Biochemist: The site on our target, the protein component of bacterial ribonuclease P, mixes lysines and arginines with exposed hydrophobic side chains. How does a minibinder cover the greasy parts while accommodating all that positive charge?

The target sequence is MKSAPRPDRILPSRESYAFPKSLRLLKRAEFVNLKSSRRRFHTDHFILVFKSNELGTQRLGLSVSKRTGSAVRRNRMKRLLRECFRLHRPEFPAGCDTLIIGKRFEPCINLRLVEQEIESIIVSAQ

The 72-residue starting binder is DEMKEITSALAELKAEIAEKPGLSAEDVDDVRIGLYMIDFDSADEVRELRNAFKESGSLEVIRDFLERKANQ

Structural biologist: Every structure and outcome here comes from prediction, and no binding has been measured. In the starting model, binder helix 2 lies across the target's strands, helix 1 reaches target Lys66 and Arg67, and helix 4 meets target Phe31. Each step is compared with the reference, the best design so far.

Biochemist: What does Y36S do?

Structural biologist: It brings a large predicted loss. Binder Tyr36, in helix 2, rests against target Ile47 and Lys103, and with serine the binder cannot be placed reliably. Presumably the ring covers nonpolar surface, including the lysine's carbon chain, that serine cannot reach.

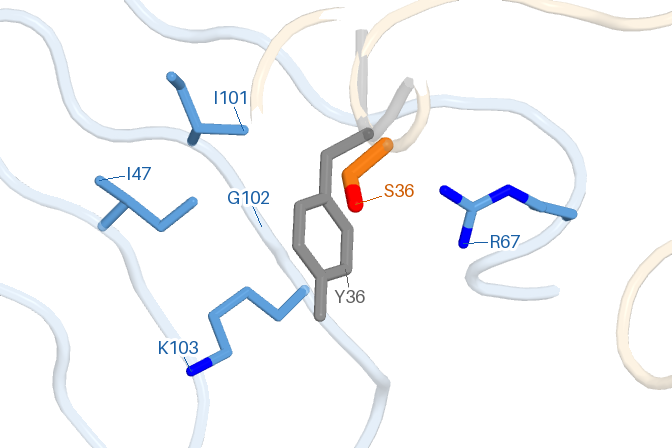
Y36S overlaid on the reference pose near target Ile47 and Lys103, with the old side chain gray, the new one orange and target residues blue. In every panel, a dashed line is a polar contact in that particular model; the description keeps to bonds found in a majority of the models.

Biochemist: How about D29M/L35E?

Structural biologist: The calculation strongly disfavors it, and the binding mode becomes uncertain. In helix 2, Asp29 forms a salt bridge with target Arg40 and a hydrogen bond to His42, while Leu35's backbone bonds to target Arg67. Methionine cannot replace the carboxylate, but the new glutamate may also be responsible.

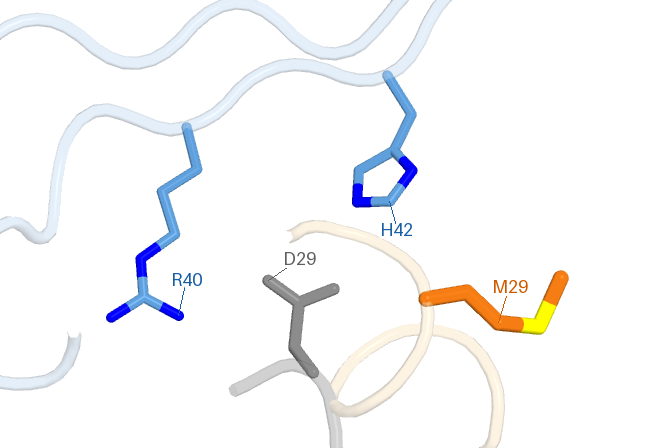
D29M overlaid on the reference pose, beside target Arg40 and His42.

Biochemist: And E26D/Y36Q?

Structural biologist: That is a much poorer predicted binder, with no dependable placement. Aspartate shortens Glu26, which pairs with target Arg38 from helix 2, and glutamine removes the ring lying on target Ile47 and Lys103. The serine result makes the missing ring a plausible cause, though both edits could contribute.

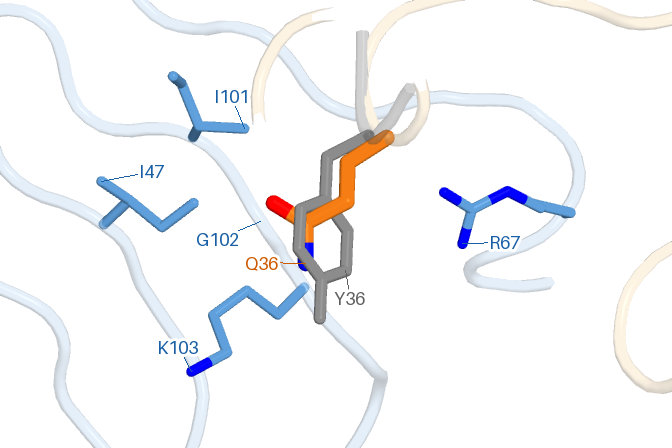
Y36Q overlaid on the reference pose, near target Ile47 and Lys103.

Biochemist: What happens with M3I/D29N?

Structural biologist: It is expected to hurt. Met3, early in helix 1, leans on target Lys66, and isoleucine is shorter and branched. Asparagine keeps Asp29's shape but lacks the charge that attracts target Arg40. The resulting complex is too uncertain to show which matters.

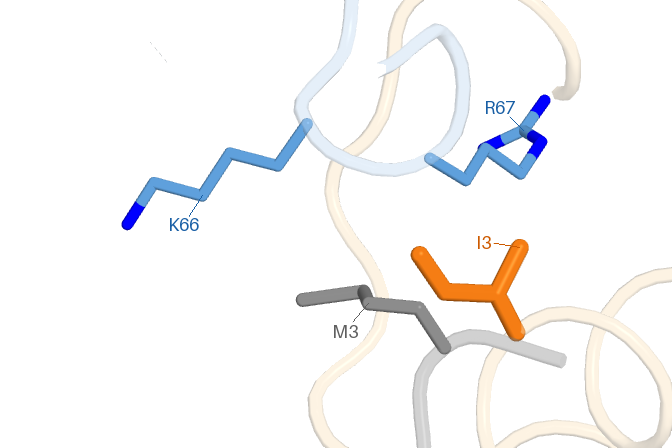
M3I with target Lys66 and Arg67.

Biochemist: What about M3P?

Structural biologist: The calculation favors it, so it becomes the reference. Where methionine touches target Lys66, proline sits against Arg67. Proline is often tolerated in a helix's first turn, where its missing amide hydrogen costs little, and its rigid ring may suit the arginine's carbon chain.

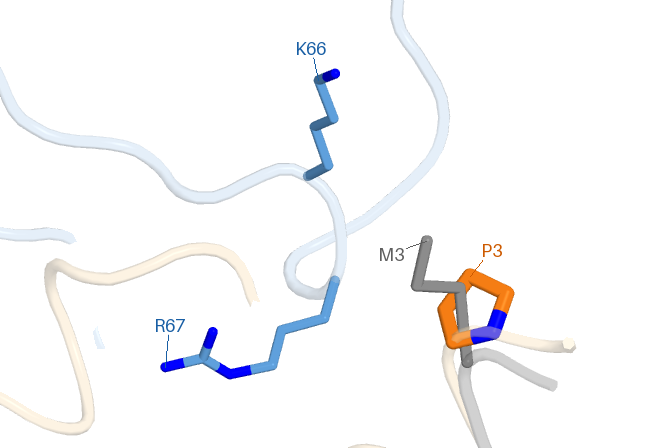
M3P beside target Lys66 and Arg67.

Biochemist: Does E16A change anything?

Structural biologist: The prediction is essentially unchanged, and the reference stays. Neither glutamate nor alanine at this helix 1 position makes a lasting contact with the target. Elsewhere, binder Glu26 loses its salt bridge to target Arg38, which suggests that pairing is dispensable.

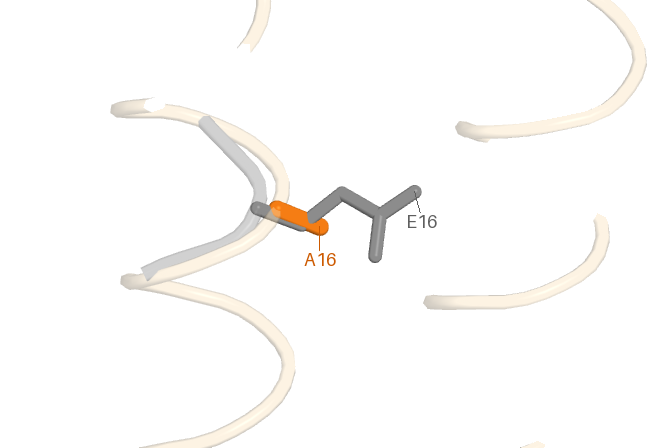
E16A, with no target residue close enough to draw.

Biochemist: How does I33V/N71Q fare?

Structural biologist: It gives a predicted loss. Ile33 in helix 2 touches target Leu34, Arg40 and Ile47, whereas the smaller valine keeps only Ile47. In helix 4, glutamine drops Asn71's backbone hydrogen bond to target Arg28, and binder Glu67 leaves target Phe31. Loosening either region could account for it.

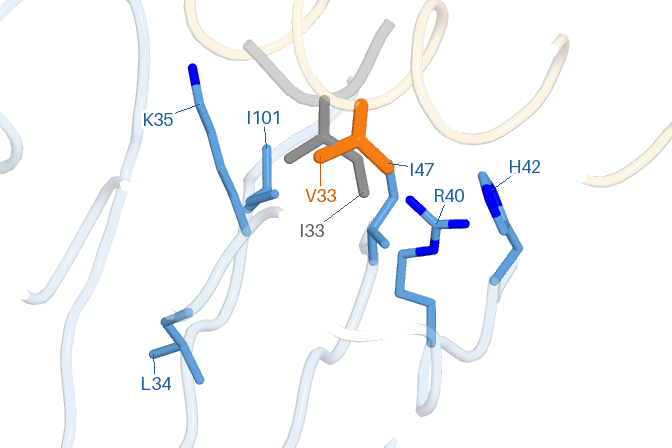
I33V among target Leu34, Arg40 and Ile47.

Biochemist: And P3A?

Structural biologist: Alanine is disfavored by the calculation. Like proline, it touches target Arg67, so the contacts do not explain the difference. Proline's larger ring or its restraint on the backbone may be what counts.

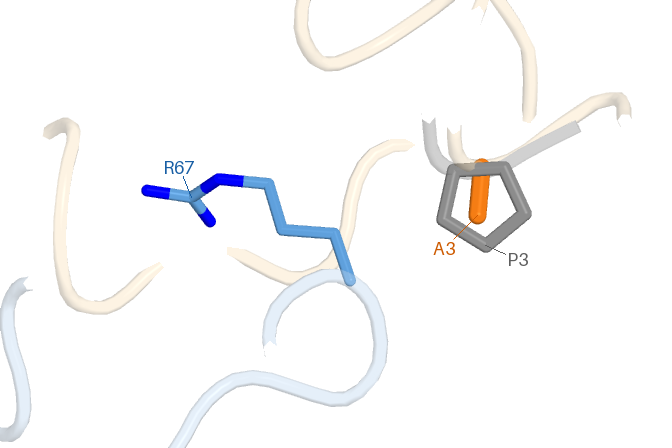
P3A next to target Arg67.

Biochemist: What comes of I6F/D39Y?

Structural biologist: A large predicted loss, with no trustworthy complex. Ile6 in helix 1 only grazes target Arg67. Asp39, in the loop after helix 2, nestles against target Ser65 and Lys66 and hydrogen bonds to the lysine's backbone. The new rings may crowd this region, and tyrosine also removes a charge suited to its basic neighbors.

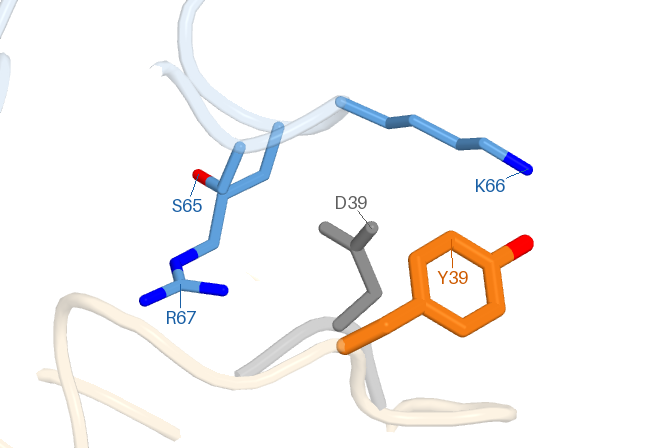
D39Y overlaid on the reference pose, by target Ser65, Lys66 and Arg67.

Biochemist: What about M37I/F40A?

Structural biologist: It is expected to hurt badly, and the binder's position becomes doubtful. Met37 reaches from helix 2 to target Ser63, Leu99 and Ile101, a patch that branched isoleucine may fit poorly. Loop residue Phe40 only brushes target Arg67, but removing its ring could disturb the binder's own fold.

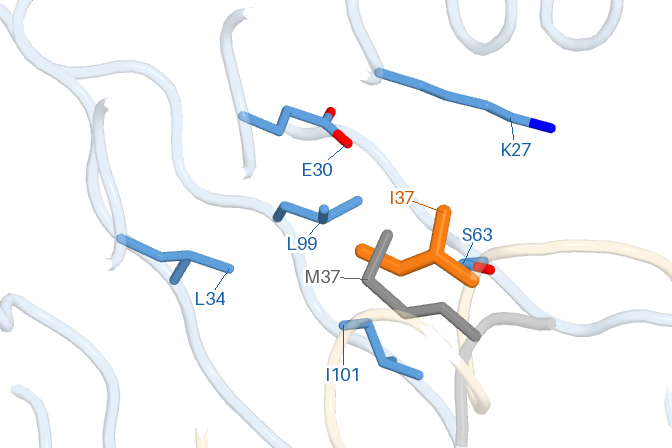
M37I near target Ser63, Leu99 and Ile101.

Biochemist: And N71Y by itself?

Structural biologist: That makes a poorer predicted binder, without a well-defined placement. Asn71 bonds to target Arg28 through a backbone group, which tyrosine could in principle preserve. Since the contact also disappears in the glutamine variant, larger side chains may sit awkwardly at this end of helix 4.

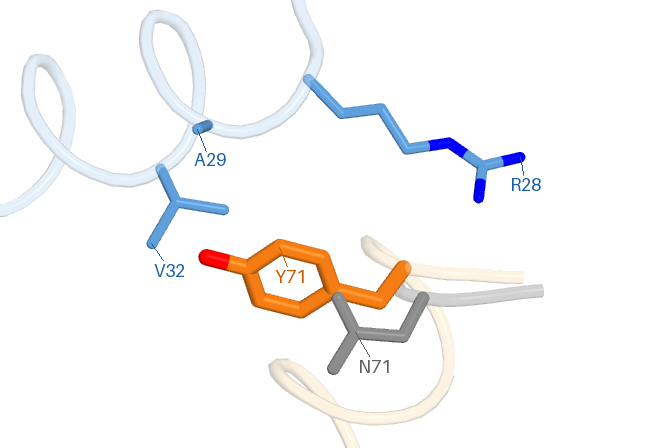
N71Y near target Arg28, Ala29 and Val32.

Biochemist: How is M37Y/E67Q received?

Structural biologist: It is heavily disfavored, and no convincing complex emerges. Tyrosine puts a rigid ring and a hydroxyl where flexible Met37 meets target Leu99 and Ile101. Glutamine neutralizes binder Glu67, which lies against target Phe31. I suspect the ring, but the effects are not separated.

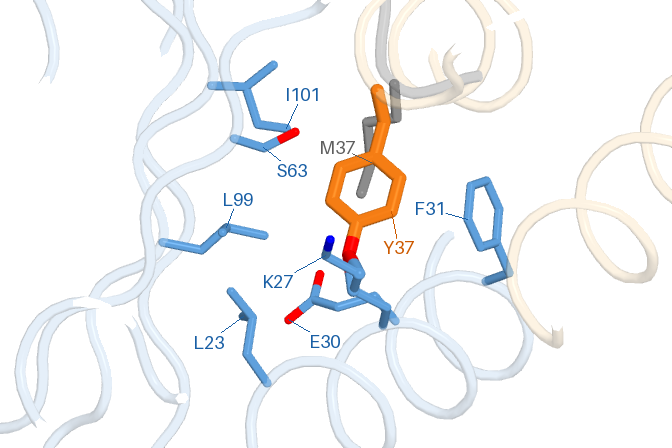
M37Y near target Ser63, Leu99 and Ile101.

Biochemist: What of M37L/L66M?

Structural biologist: The predicted loss is large here too, and the arrangement is unresolved. Both edits keep hydrophobic character, at Met37 on the target's strands and at Leu66, which contacts target Phe31 from helix 4. So shape appears to matter at one or both positions.

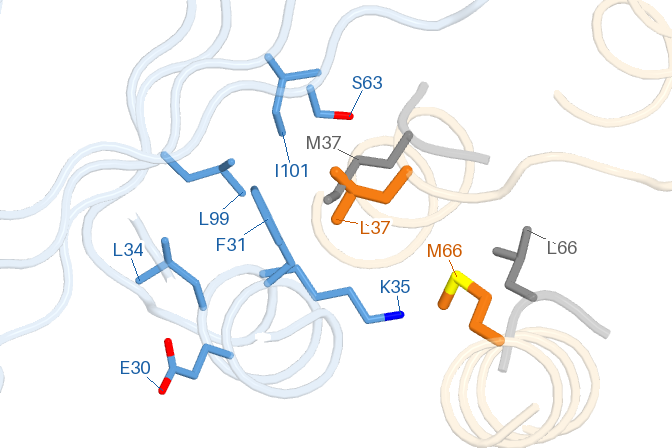
M37L/L66M with target Phe31, Ser63, Leu99 and Ile101.

Biochemist: What does K14L/R32I give?

Structural biologist: A large predicted gain, making it the new reference. Neither position 14 in helix 1 nor 32 in helix 2 holds a steady target contact, before or after. Elsewhere, binder Ile6 settles onto target Arg67 and Thr7 bonds to that arginine's backbone. Binder Leu35 and Ile38 give up their backbone bonds to it, and Ile33 leaves target Leu34.

Removing positive charge may ease repulsion from this basic site, or the hydrophobic replacements may adjust how the binder's helices pack. Neither edit can be credited alone.

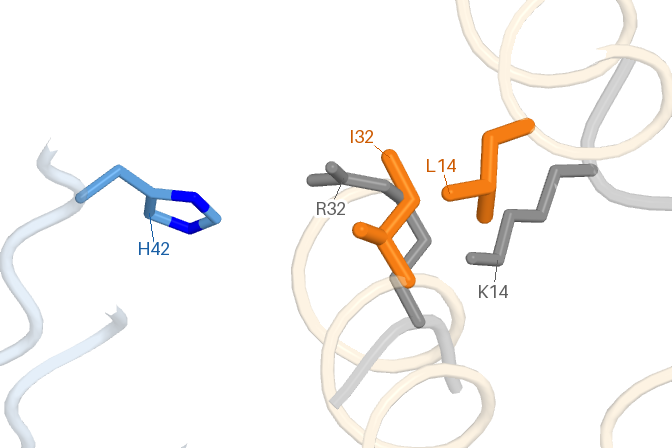
K14L/R32I, with target His42 drawn.

Biochemist: And I33V/M37W?

Structural biologist: The calculation weighs heavily against it and finds no reliable fit. Valine trims Ile33's reach toward target Arg40 and Ile47. Tryptophan may be too bulky for the space Met37 now occupies among target Lys35, Ser63, Leu99 and Ile101.

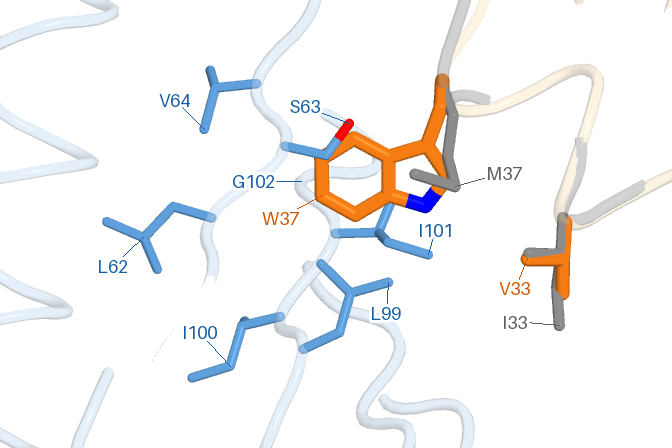
I33V/M37W overlaid on the reference pose, near target Ser63, Leu99 and Ile101.

Biochemist: What about D1S?

Structural biologist: It is a far poorer predicted binder, with an uncertain pose. Asp1, at the binder's amino terminus, has no persistent target partner, so contacts offer no explanation. Losing a negative charge might matter, but that is conjecture.

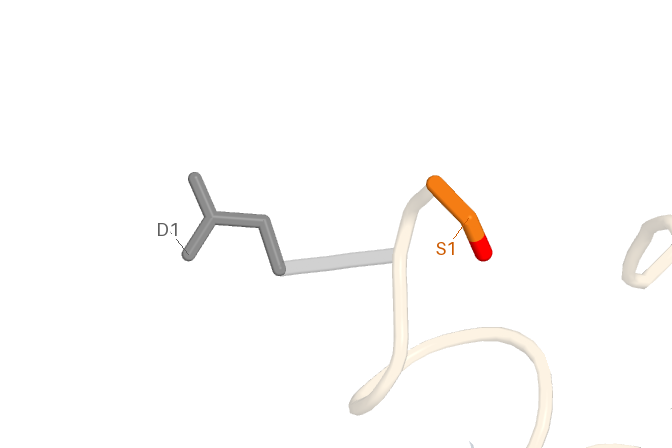
D1S overlaid on the reference pose, with no target residue near enough to show.

Biochemist: How does D29E/D30N turn out?

Structural biologist: It is expected to hurt greatly, leaving the complex poorly defined. In helix 2, Asp29 engages target Arg40 and His42, while Asp30 forms salt bridges with Arg38 and Arg40. Glutamate keeps the charge but moves it outward, and asparagine removes it. This cluster may need both charge and precise spacing.

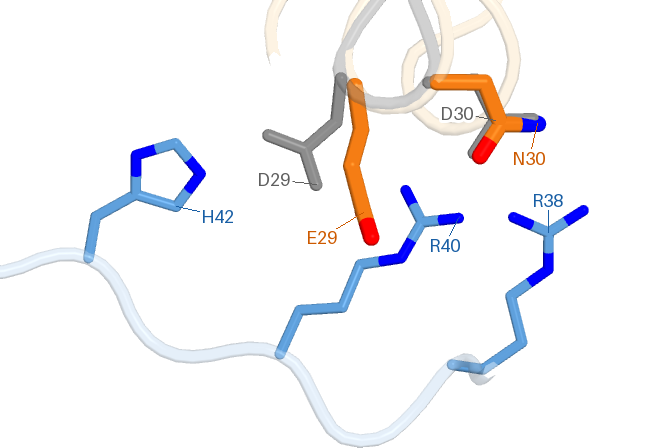
D29E/D30N overlaid on the reference pose, facing target Arg38, Arg40 and His42.

Biochemist: And T7N/V28K?

Structural biologist: That is a predicted gain, and the reference takes both edits. Asn7 in helix 1 keeps threonine's hydrogen bond to the backbone of target Arg67, adds hydrogen bonding to its side chain and lies against it. Position 28 in helix 2 stays out of steady contact as valine or lysine. The amide is the likelier contributor, though it is not tested alone.

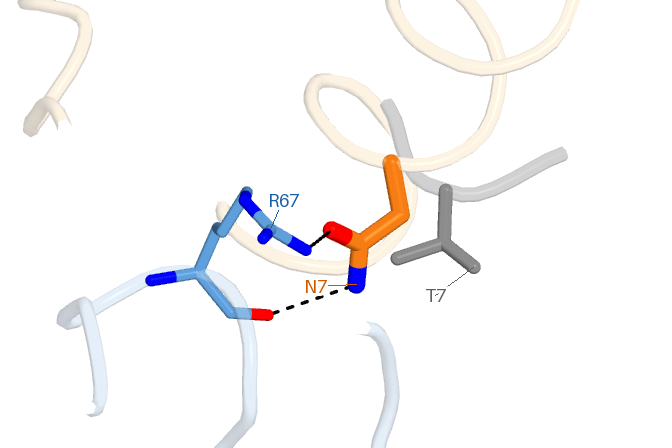
T7N beside target Arg67.

Biochemist: What does E16A do in this background?

Structural biologist: Again the calculation is about neutral, so Glu16 stays. Neither side chain engages the target consistently. Evidently, not every negative charge matters to the prediction.

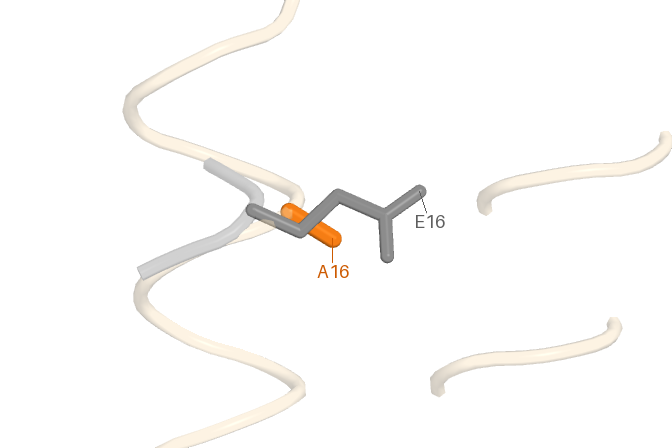
E16A, with no target residue within drawing range.

Biochemist: Which design comes out best overall?

Structural biologist: The one carrying M3P/T7N/K14L/V28K/R32I. It is a far better predicted binder than the start, and its modelled interface is confident.

Its sequence is DEPKEINSALAELLAEIAEKPGLSAEDKDDVIIGLYMIDFDSADEVRELRNAFKESGSLEVIRDFLERKANQ

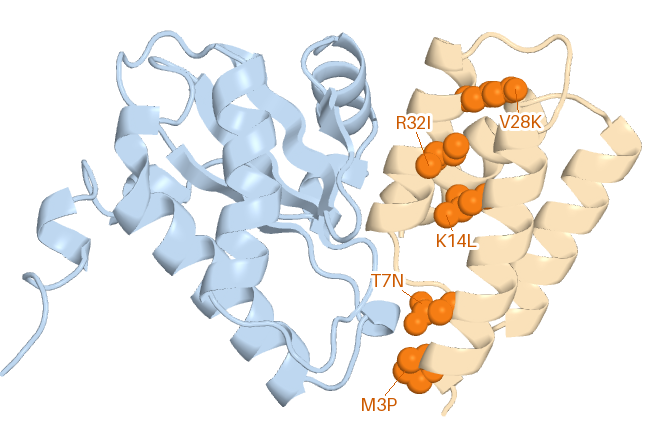
The whole final complex, with the target pale blue, the binder pale orange and side chains that differ from the start as orange spheres.

Biochemist: So what does this target want from a binder?

Structural biologist: The predictions favor surrounding target Arg67 from helix 1, with the nonpolar side chains of Pro3, Ile6 and Leu10 and the hydrogen-bonding amide of Asn7. In the following helix, they favor short carboxylates at 29 and 30 facing target Arg40, with Asp29 also reaching His42. Binder Asp39 holds the backbone of target Lys66.

The nonpolar patch seems best served by Ile33 and an aromatic Tyr36 over target Ile47, and by a flexible, unbranched Met37 against target Leu26, Leu34, Ser63 and Ile101. Helix 4 contributes Ala70 against target Leu26, although binder Arg63 remains close to the like-charged target Lys35. Away from direct contact, the predictions favor hydrophobic residues at 14 and 32 as a pair, and keeping Asp1.

They argue against shrinking Tyr36, replacing Pro3 with alanine or enlarging Asn71. They also discourage altering Ile33, Met37 or the interface aspartates, with the caution that those positions only ever change alongside another edit.